# Shaping an antibody Fv against SdhE

The starting design is an antibody Fv whose heavy chain (HC) and light chain (LC) both rest on helices and loops of the FAD assembly factor SdhE from Alphaproteobacteria.

Target: MADSETHEDCPGRDVRLRRLKFRSWHRGIKEMDLILGHFADSALESLTDSELDQYEALIEVEDTVLYNWVTGRENVAPEHDTGLLTRIRTFNHMKGPLWQQ

Starting design: VH: QVQLVQSGAEVKKPGASVKVSCKASGYTITFHITNWMRQAPGQGLEWMGWIFAVLNLATYADKFQGRVTFTLDTSISTAYMELSRLRSDDTAVYYCARDDDDLGITAFAYWGQGTLVTVSS VL: DVVMTQSPLSLPVTLGQPASISCRSSQSLLEFGEPARLHWYLQKPGQSPQLLIYLVSNRLSGVPDRFSGSGSGTDFTLKISRVEAEDVGVYYCMQEDRGLSTFGQGTKLEIK

Co-folded model of the target and the binder:
């Protein structure tokens, strides 16, 4: 009796995405709020279910560790060294260069 | 010690621009969010927005969209706020501020000393 | 936009007496059981603002325990159990939602 397009006995994709967006914006440090929150608002709806599974696992990582991975200050653990993490590290919600170098 | 030291007071005419600097010491400005606030004489605090180098992104309160620009010069550990097309009601003390890492969210634990910008004809 | 409304805007208090400052948001700040992202600042005369209380009820290190914060949803309160001369200044609540912050109008506390 399963419908391949809908899942009525568990949270729908919309509920899953809302929870992930909330979790992305409610981190233990503000820097991670902004990194994950802006990524989630921009990209989360376009992720595949497999990528959403990766994202859910990733945001369970402690924020100081995750921040050090995202900024390149530490090497990423192999289980999280994915194309998704690369997208987060290179995500640029941009309207042009914002700093002088 | 985390410190934020701002540039000195400025007097400007209506229609001009002003650029306030905020020099950070005791930390790497690249990895922290720099917030900007202002306070008109006898008035309350207004949040203007923030800049964050890791995202290469600045966000501005709606009131200031189109007139304010935040920039960073990470080589001298300095944030800048530029406000254009100045009006007399832009007369205010402008503050930069930073969060405390242990507090997380936008609880601004470190503030600059403030920069008075006076706009008069 | 979340609007933060403080009351009273002016608060004359006799030294040693309690003080209470209210902050109300235009929409609920509480989601999914997390503490509201609501903070309290004090701006003493001639100084930059200083953080007192973060996430509703947590005192910043070095803030005296006569300061306490409480509330949830739309209604938040800062209390000073016994006002001292050093407590004079303007008190602000501030909220944050997804990187956007809003201050209340401020409450000026004075010794009468």
């Amino acid at each position: 009796m399963a419908d391949s397009e809908t899942h009525e006995d568990c949270p729908g994709r919309d509920v899953r995405l809302r929870r992930l967006k909330f979790r992305s914006w409610h981190r233990g440090i503000k820097e991670m709020d902004l990194i994950l929150g802006h990524f989630a608002d921009s990209a989360l709806e376009s992720l595949t279910d497999s990528e959403l599974d990766q994202y859910e696992a990733l945001i369970e990582v402690e924020d100081t560790v995750l921040y050090n991975w995202v900024t390149g200050r530490e090497n990423v653990a192999p289980e999280h060294d994915t194309g998704l993490l690369t997208r987060i590290r290179t995500f640029n919600h941009m309207k042009g260069p914002l700093w002088q170098q | 010690q985390v410190q934020l030291v701002q540039s000195g007071a400025e007097v400007k005419k209506p229609g001009a621009s002003v650029k306030v600097s905020c020099k950070a010491s005791g930390y790497t400005i690249t990895f922290h969010i720099t917030n900007w606030m202002r306070q008109a004489p006898g008035q309350g605090l207004e949040w203007m927005g923030w800049i964050f180098a890791v995202l290469n992104l600045a966000t501005y309160a709606d009131k200031f969209q189109g007139r304010v620009t935040f920039t960073l010069d990470t080589s001298i550990s300095t944030a800048y706020m530029e406000l254009s097309r100045l009006r007399s009601d832009d007369t205010a003390v402008y503050y930069c501020a930073r969060d405390d890492d242990d507090l997380g969210i936008t609880a601004f634990a470190y503030w600059g000393q403030g920069t008075l910008v006076t706009v008069s004809s | 936009d979340v609007v933060m409304t403080q009351s009273p805007l002016s608060l004359p208090v006799t030294l040693g007496q309690p003080a209470s400052i209210s902050c109300r948001s235009s929409q609920s700040l509480l989601e999914f059981g997390e503490p509201a992202r609501l903070h309290w600042y004090l701006q003493k005369p001639g100084q930059s603002p200083q953080l007192l209380i973060y996430l509703v009820s947590n005192r910043l290190s070095g803030v005296p325990d006569r300061f306490s914060g409480s509330g949830s949803g739309t209604d938040f309160t800062l209390k000073i159990s016994r006002v001292e001369a050093e407590d004079v200044g303007v008190y602000y609540c501030m909220q944050e939602d997804r990187g956007l912050s809003t201050f209340g109008q401020g409450t000026k506390l004075e010794i009468k």

Numbering is sequential along each chain, and residues without an HC or LC label belong to SdhE. CDR-H1 and CDR-H2 cover a largely hydrophobic patch of Leu34, Ile35 and Tyr67. CDR-H3 lies beside Lys30 and Glu31, while the LC reaches Phe22, Trp25, His26 and Asp33. All structures and binding effects here are computed, not measured.

Each candidate is made from the parent, the best design so far, and replaces it only by ranking higher.

## HC N56R with LC E34S and R37Q

Problem: HC Asn56 touches Met94 and hydrogen-bonds to the Leu98 backbone. LC Glu34 meets Phe22, and LC Arg37 bonds to the Trp25 backbone and salt-bridges Asp33. How do these replacements affect complex formation?

Solution: It is predicted to be strongly disfavoured. No reliable pose emerges, but losing the polar bonds around Asp33 plausibly contributes.

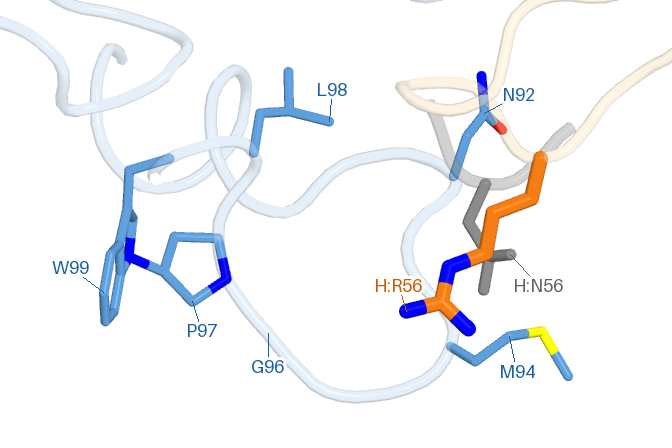
HC N56R near SdhE's Met94 and Leu98, with the old side chain gray, the new one orange and target residues blue. These views use one predicted model apiece and draw its polar contacts as dashes; the text counts only contacts that most of the models share.

## HC W50V and L55Q

Problem: In CDR-H2, HC Trp50 lies against Leu34, and HC Leu55 against Leu34 and Ile35. With only these replacements, would binding remain the same?

Solution: No, it is predicted to decrease. The pose is uncertain, though a small valine and a polar glutamine probably cover these aliphatic residues poorly.

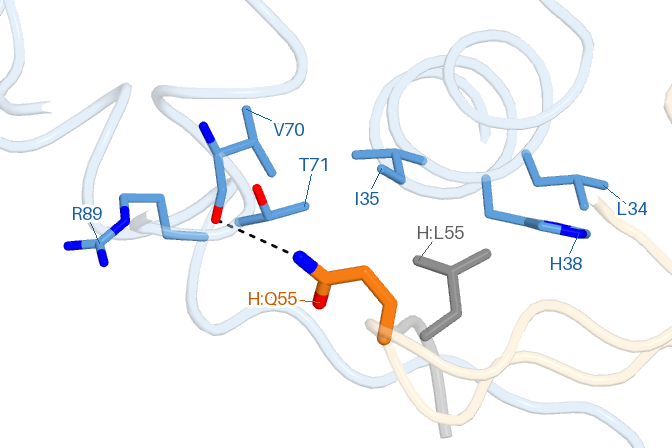
HC L55Q beside SdhE's Leu34 and Ile35.

## HC I33W and G104Q with LC R37L

Problem: HC Ile33 sits against Lys30, Glu31 and Leu34, HC Gly104 grazes Gly28 to Lys30, and LC Arg37 pairs with Asp33. How would you describe the impact?

Solution: Strongly negative, most likely, with no dependable pose. The larger HC side chains may crowd the surface, and leucine's side chain cannot bond to Asp33.

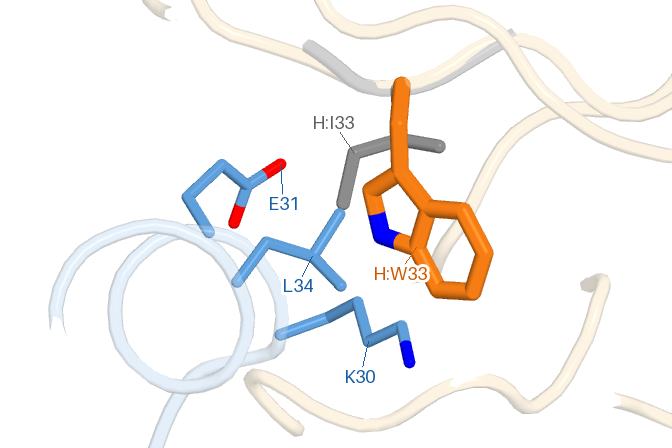
HC I33W laid onto the parent's pose, with SdhE's Lys30, Glu31 and Leu34.

## HC N56I with LC E31L and F32Q

Problem: HC Asn56 bonds to the Leu98 backbone. In CDR-L1, LC Glu31 touches Phe22, and LC Phe32 touches Arg19 and Phe22. Is this candidate a stronger or weaker binder?

Solution: Much weaker, by prediction. Its contacts are unresolved, but glutamine may be a poor substitute for aromatic packing against Phe22.

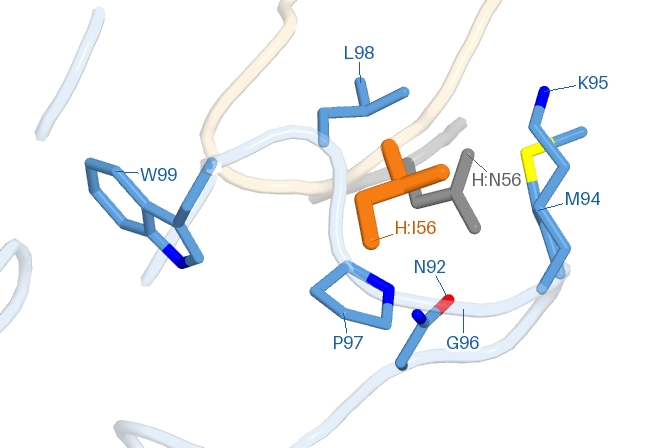
HC N56I near SdhE's Met94 and Leu98.

## HC F52R, A53Y and L55Y

Problem: HC Phe52 contacts Glu31, Leu34, Ile35 and Tyr67, HC Ala53 meets Trp99, and HC Leu55 covers Leu34 and Ile35. What outcome do you anticipate?

Solution: A steep predicted decline, without a settled pose. A charge and two bulky rings probably fit badly around this hydrophobic patch.

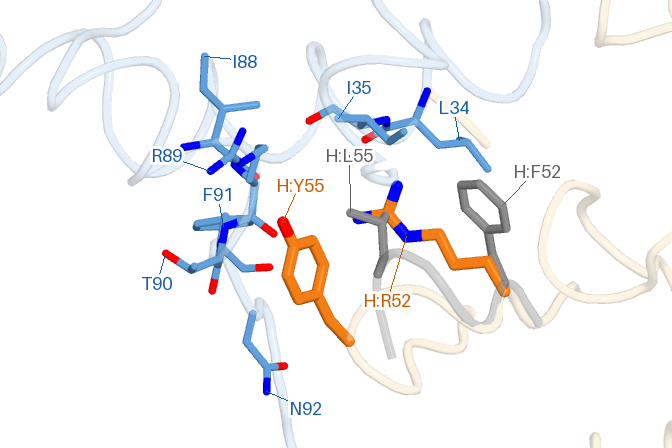
HC L55Y and F52R laid onto the parent's pose, near SdhE's Leu34, Ile35 and Phe91.

## HC F31V and L55V

Problem: HC Phe31 in CDR-H1 rests on Tyr67, Thr71 and Arg73, and HC Leu55 on Leu34 and Ile35. What is the verdict on two valines?

Solution: Unfavourable, with far weaker modelled binding. No clear pose results. Valine is hydrophobic but may be too short to reach these partners.

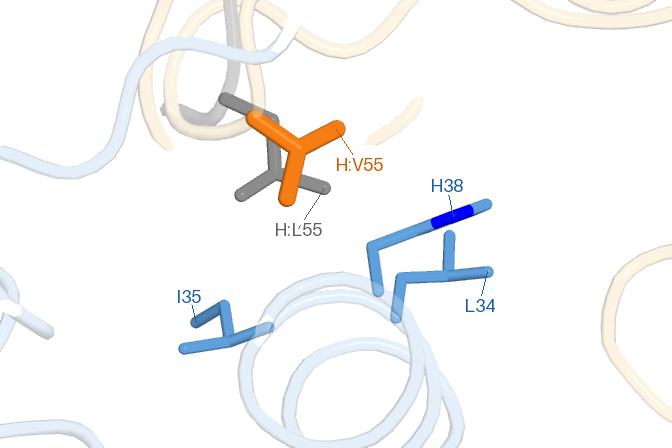
HC L55V beside SdhE's Leu34, Ile35 and His38.

## HC L55I with LC R37Q

Problem: HC Leu55 covers Leu34 and Ile35, while LC Arg37 engages Trp25, His26 and Asp33. What happens to complex formation?

Solution: It is predicted to be disfavoured. HC Ile55 keeps both partners, but LC Gln37 merely brushes His26. Elsewhere, HC Phe52 loses Tyr67 and HC Asn56 gains Asn92 and Trp99. The missing bonds at LC position 37 seem the likeliest cause.

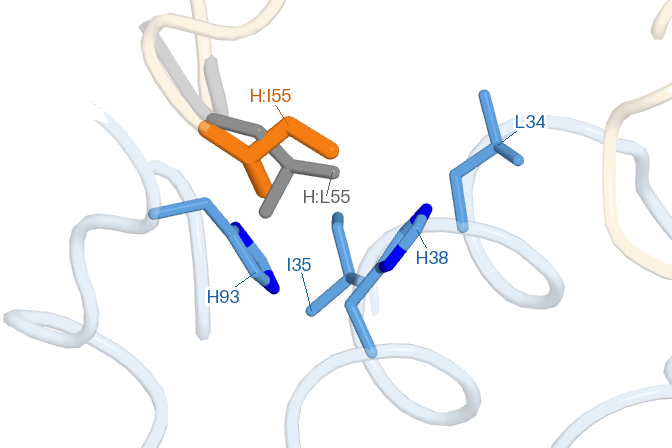
HC L55I beside SdhE's Leu34 and Ile35.

## HC F52T with LC E31M and G99S

Problem: HC Phe52 spans the hydrophobic patch, LC Glu31 touches Phe22, and LC Gly99 skims Trp25, Lys30 and Leu34. If nothing else differs, does binding stay the same?

Solution: No, it is expected to fall sharply. The pose is unresolved, but threonine probably leaves much of the ring's space empty.

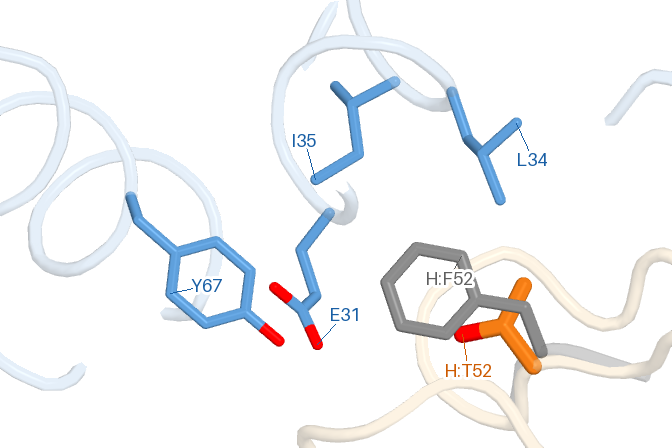
HC F52T laid onto the parent's pose, with SdhE's Leu34, Ile35 and Tyr67.

## HC F31M and I51T with LC F32P

Problem: HC Phe31 rests on Tyr67, Thr71 and Arg73, HC Ile51 hardly reaches Leu98, and LC Phe32 meets Arg19 and Phe22. What is the likely impact?

Solution: Negative, the prediction says, and no trustworthy pose appears. Removing two contacting rings may cost packing, and proline may distort CDR-L1.

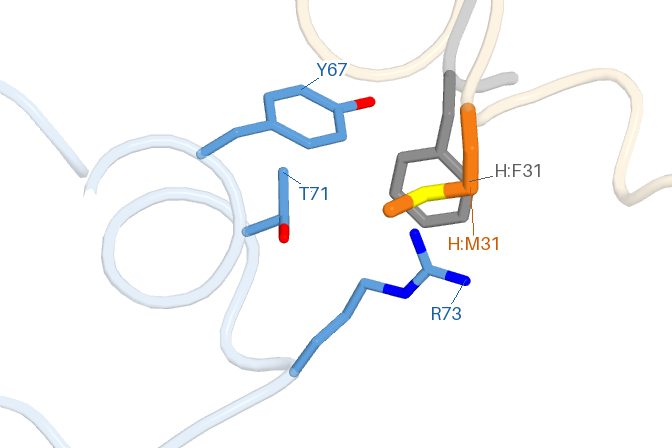
HC F31M beside SdhE's Tyr67, Thr71 and Arg73.

## HC D99K with LC E31L and F32W

Problem: HC Asp99 in CDR-H3 touches Lys30 but lies near the similarly charged Glu31. Both LC residues contact Phe22. Would you call the result stronger or weaker?

Solution: Far weaker, as modelled, with no firm pose. Lysine may trade repulsion from Glu31 for repulsion from Lys30, although the LC replacements could also be responsible.

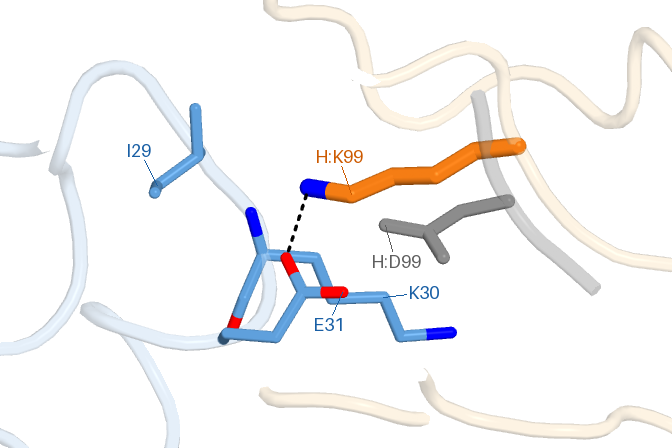
HC D99K near SdhE's Ile29, Lys30 and Glu31.

## HC N56G, L57S and I105R

Problem: HC Asn56 contacts Met94 and Leu98, HC Leu57 contacts His38 and His93, and HC Ile105 grazes Arg27, Lys30 and Asp33. What would you anticipate?

Solution: Essentially no predicted change, so the parent stays. The pose shifts, with HC Ser57 meeting Met94 and HC Leu55 gaining His93, while HC Gly56 and HC Arg105 make no lasting contact. The original contacts here appear dispensable.

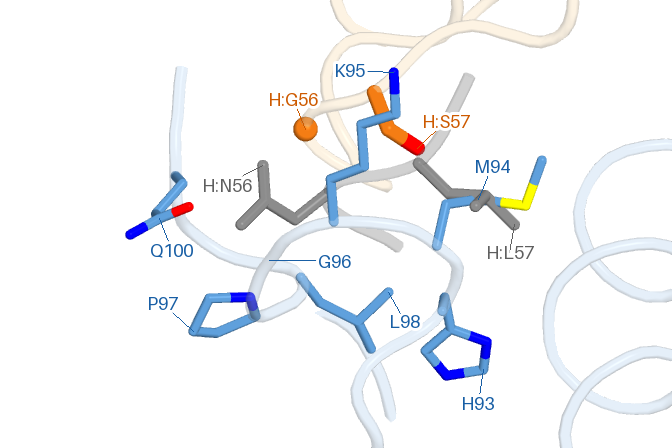
HC N56G and L57S near SdhE's His93, Met94 and Leu98.

## HC F52L and N56I with LC E31L

Problem: HC Phe52 touches Glu31 and the hydrophobic patch, HC Asn56 bonds to Leu98, and LC Glu31 meets Phe22. What is the verdict?

Solution: Unfavourable, with weaker predicted binding. In a shifted pose, HC Leu52 keeps only Glu31, HC Ile56 has no stable partner, and LC Leu31 touches Phe22 and His26. HC Val54 loses Ile35 and HC Leu55 loses Leu34, suggesting that the ring helps seat CDR-H2.

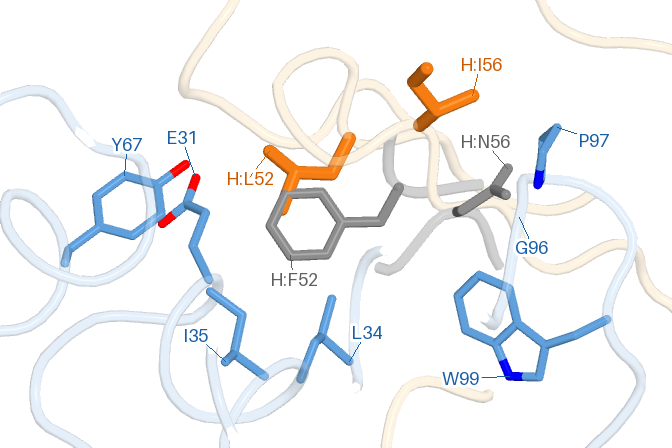
HC F52L and N56I with SdhE's Glu31, Leu34, Tyr67 and Trp99.

## HC L57A, D101Q and T106D

Problem: HC Leu57 touches His38 and His93. In CDR-H3, HC Asp101 sits near the acidic Glu31, and HC Thr106 just reaches Lys30. How does complex formation respond?

Solution: It is predicted to be favoured, and this candidate becomes the parent. HC Gln101 hydrogen-bonds to Glu31 and lies against Ile29 and Tyr67. HC Asp106 contacts Lys30 but approaches Asp33, and HC Ala57 has no consistent contact. Turning repulsion into a hydrogen bond probably helps, though no replacement is tested alone.

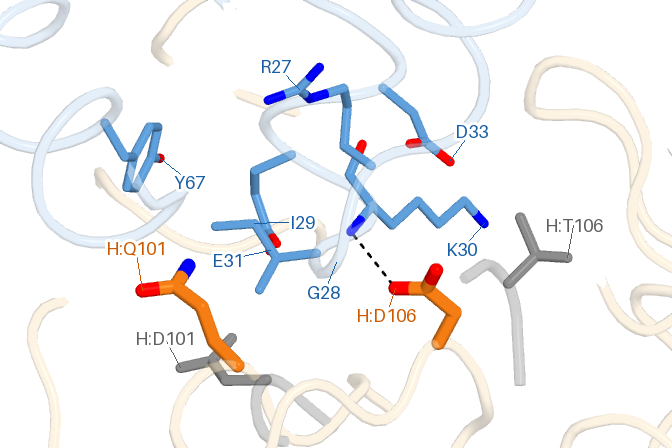
HC D101Q and T106D with SdhE's Ile29, Lys30, Glu31 and Asp33.

## HC F52N and D106I with LC R37N

Problem: HC Phe52 now contacts Glu31, Ile35 and Tyr67, and HC Asp106 contacts Lys30. LC Arg37 bonds to Asp33 and the Trp25 and Arg27 backbones. With only these differences, would binding hold steady?

Solution: No, computed binding drops steeply, and the pose is indeterminate. Asparagine is probably too small and polar to replace the ring, and too short to replace arginine.

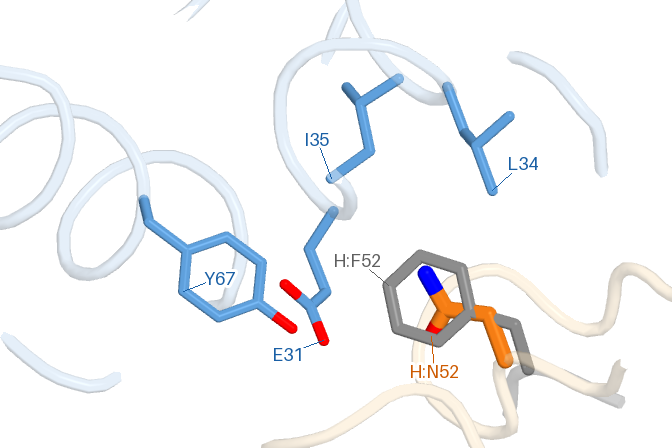
HC F52N laid onto the parent's pose, with SdhE's Glu31, Ile35 and Tyr67.

## HC F31S and N56D with LC E31L

Problem: HC Phe31 covers Tyr67, Thr71 and Arg73. HC Asn56 bonds to the Gly96 backbone and touches Trp99, while LC Glu31 touches Phe22 and bonds to His26. How would you describe the impact?

Solution: Very negative, most likely. HC Ser31 keeps only its backbone bond to Tyr67, and HC Asp56 scarcely reaches SdhE's Gln101. LC Leu31 touches Phe22 and His26 without that hydrogen bond, and LC Phe32 loses Phe22. Reduced aromatic packing on both chains may explain the drop.

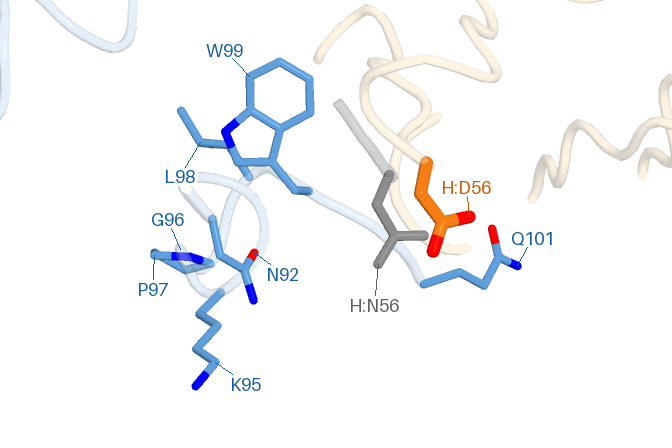
HC N56D near SdhE's Gly96, Trp99 and Gln101.

## HC L103Q and D106T with LC R37Y

Problem: HC Leu103 has no regular partner, HC Asp106 touches Lys30 near Asp33, and LC Arg37 salt-bridges Asp33. Is the result stronger or weaker?

Solution: Stronger, by prediction, making this the parent. LC Tyr37 rests on His26 and hydrogen-bonds to Asp33 and the Arg27 backbone. HC Thr106 contacts Ile29 and Lys30, while HC Gln103 stays free. Tyrosine seems to preserve much of arginine's role, and threonine probably relieves repulsion from Asp33.

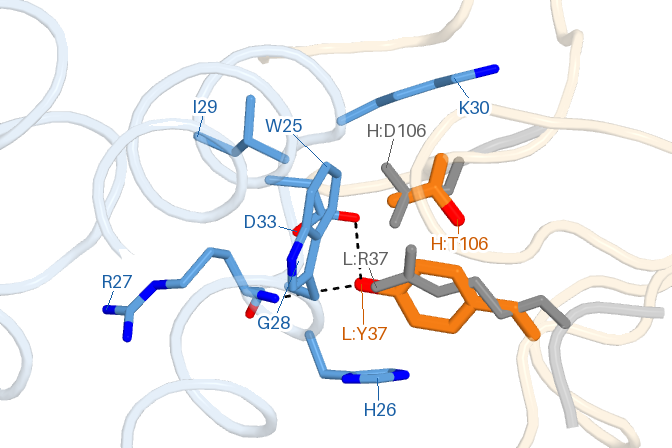
LC R37Y and HC D106T with SdhE's His26, Arg27, Lys30 and Asp33.

## LC Y37R and E96N

Problem: LC Tyr37 bonds to Arg27 and Asp33. LC Glu96 in CDR-L3 touches Lys30, with its negative charge near Asp33. What outcome do you expect?

Solution: A predicted improvement, and both replacements are kept. LC Arg37 regains the Asp33 salt bridge, despite lying near the positive Lys30. LC Asn96 makes a backbone hydrogen bond with Lys30, and LC Asp97 bonds to His26. Removing an acid beside Asp33 while restoring a base plausibly improves the charge match.

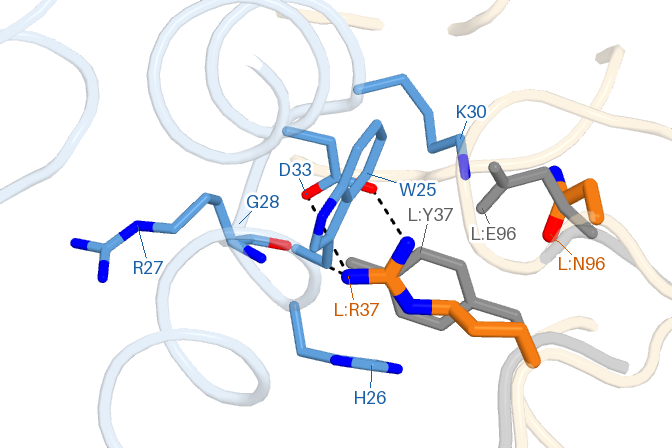
LC Y37R and E96N with SdhE's His26, Lys30 and Asp33.

## What SdhE wants from a binder

The last candidate is the best overall, with far better predicted binding than the start. It carries HC L57A, D101Q and L103Q, plus LC E96N.

Final design: VH: QVQLVQSGAEVKKPGASVKVSCKASGYTITFHITNWMRQAPGQGLEWMGWIFAVLNAATYADKFQGRVTFTLDTSISTAYMELSRLRSDDTAVYYCARDDQDQGITAFAYWGQGTLVTVSS VL: DVVMTQSPLSLPVTLGQPASISCRSSQSLLEFGEPARLHWYLQKPGQSPQLLIYLVSNRLSGVPDRFSGSGSGTDFTLKISRVEAEDVGVYYCMQNDRGLSTFGQGTKLEIK

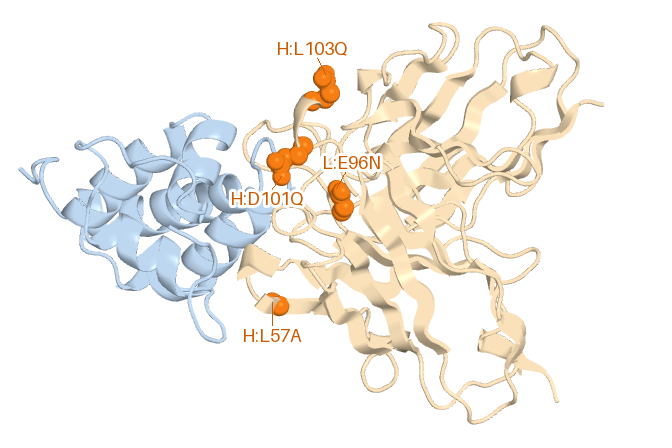
The final complex, with SdhE pale blue, the binder pale orange and side chains that differ from the start as orange spheres.

The predictions favour hydrophobic cover for Leu34, Ile35 and Tyr67: aromatic rings at HC positions 31, 50 and 52, supported by aliphatic side chains at HC positions 33, 54 and 55. They also favour keeping LC Phe32 against Arg19 and Phe22.

Between these patches, they favour polar partners. LC position 37 suits a long side chain that bonds to both Asp33 and the nearby backbone, as arginine and tyrosine do. Neutral residues such as HC Gln101, HC Thr106 and LC Asn96 suit the mixed charges of Lys30, Glu31 and Asp33. HC Leu57 appears expendable.

Because the replacements come in groups, individual roles remain inferences. The predictions nevertheless argue against shrinking the contacting phenylalanines, putting polar groups on the hydrophobic patch, shortening LC position 37 to an amide or leucine, and crowding acids beside Glu31 and Asp33.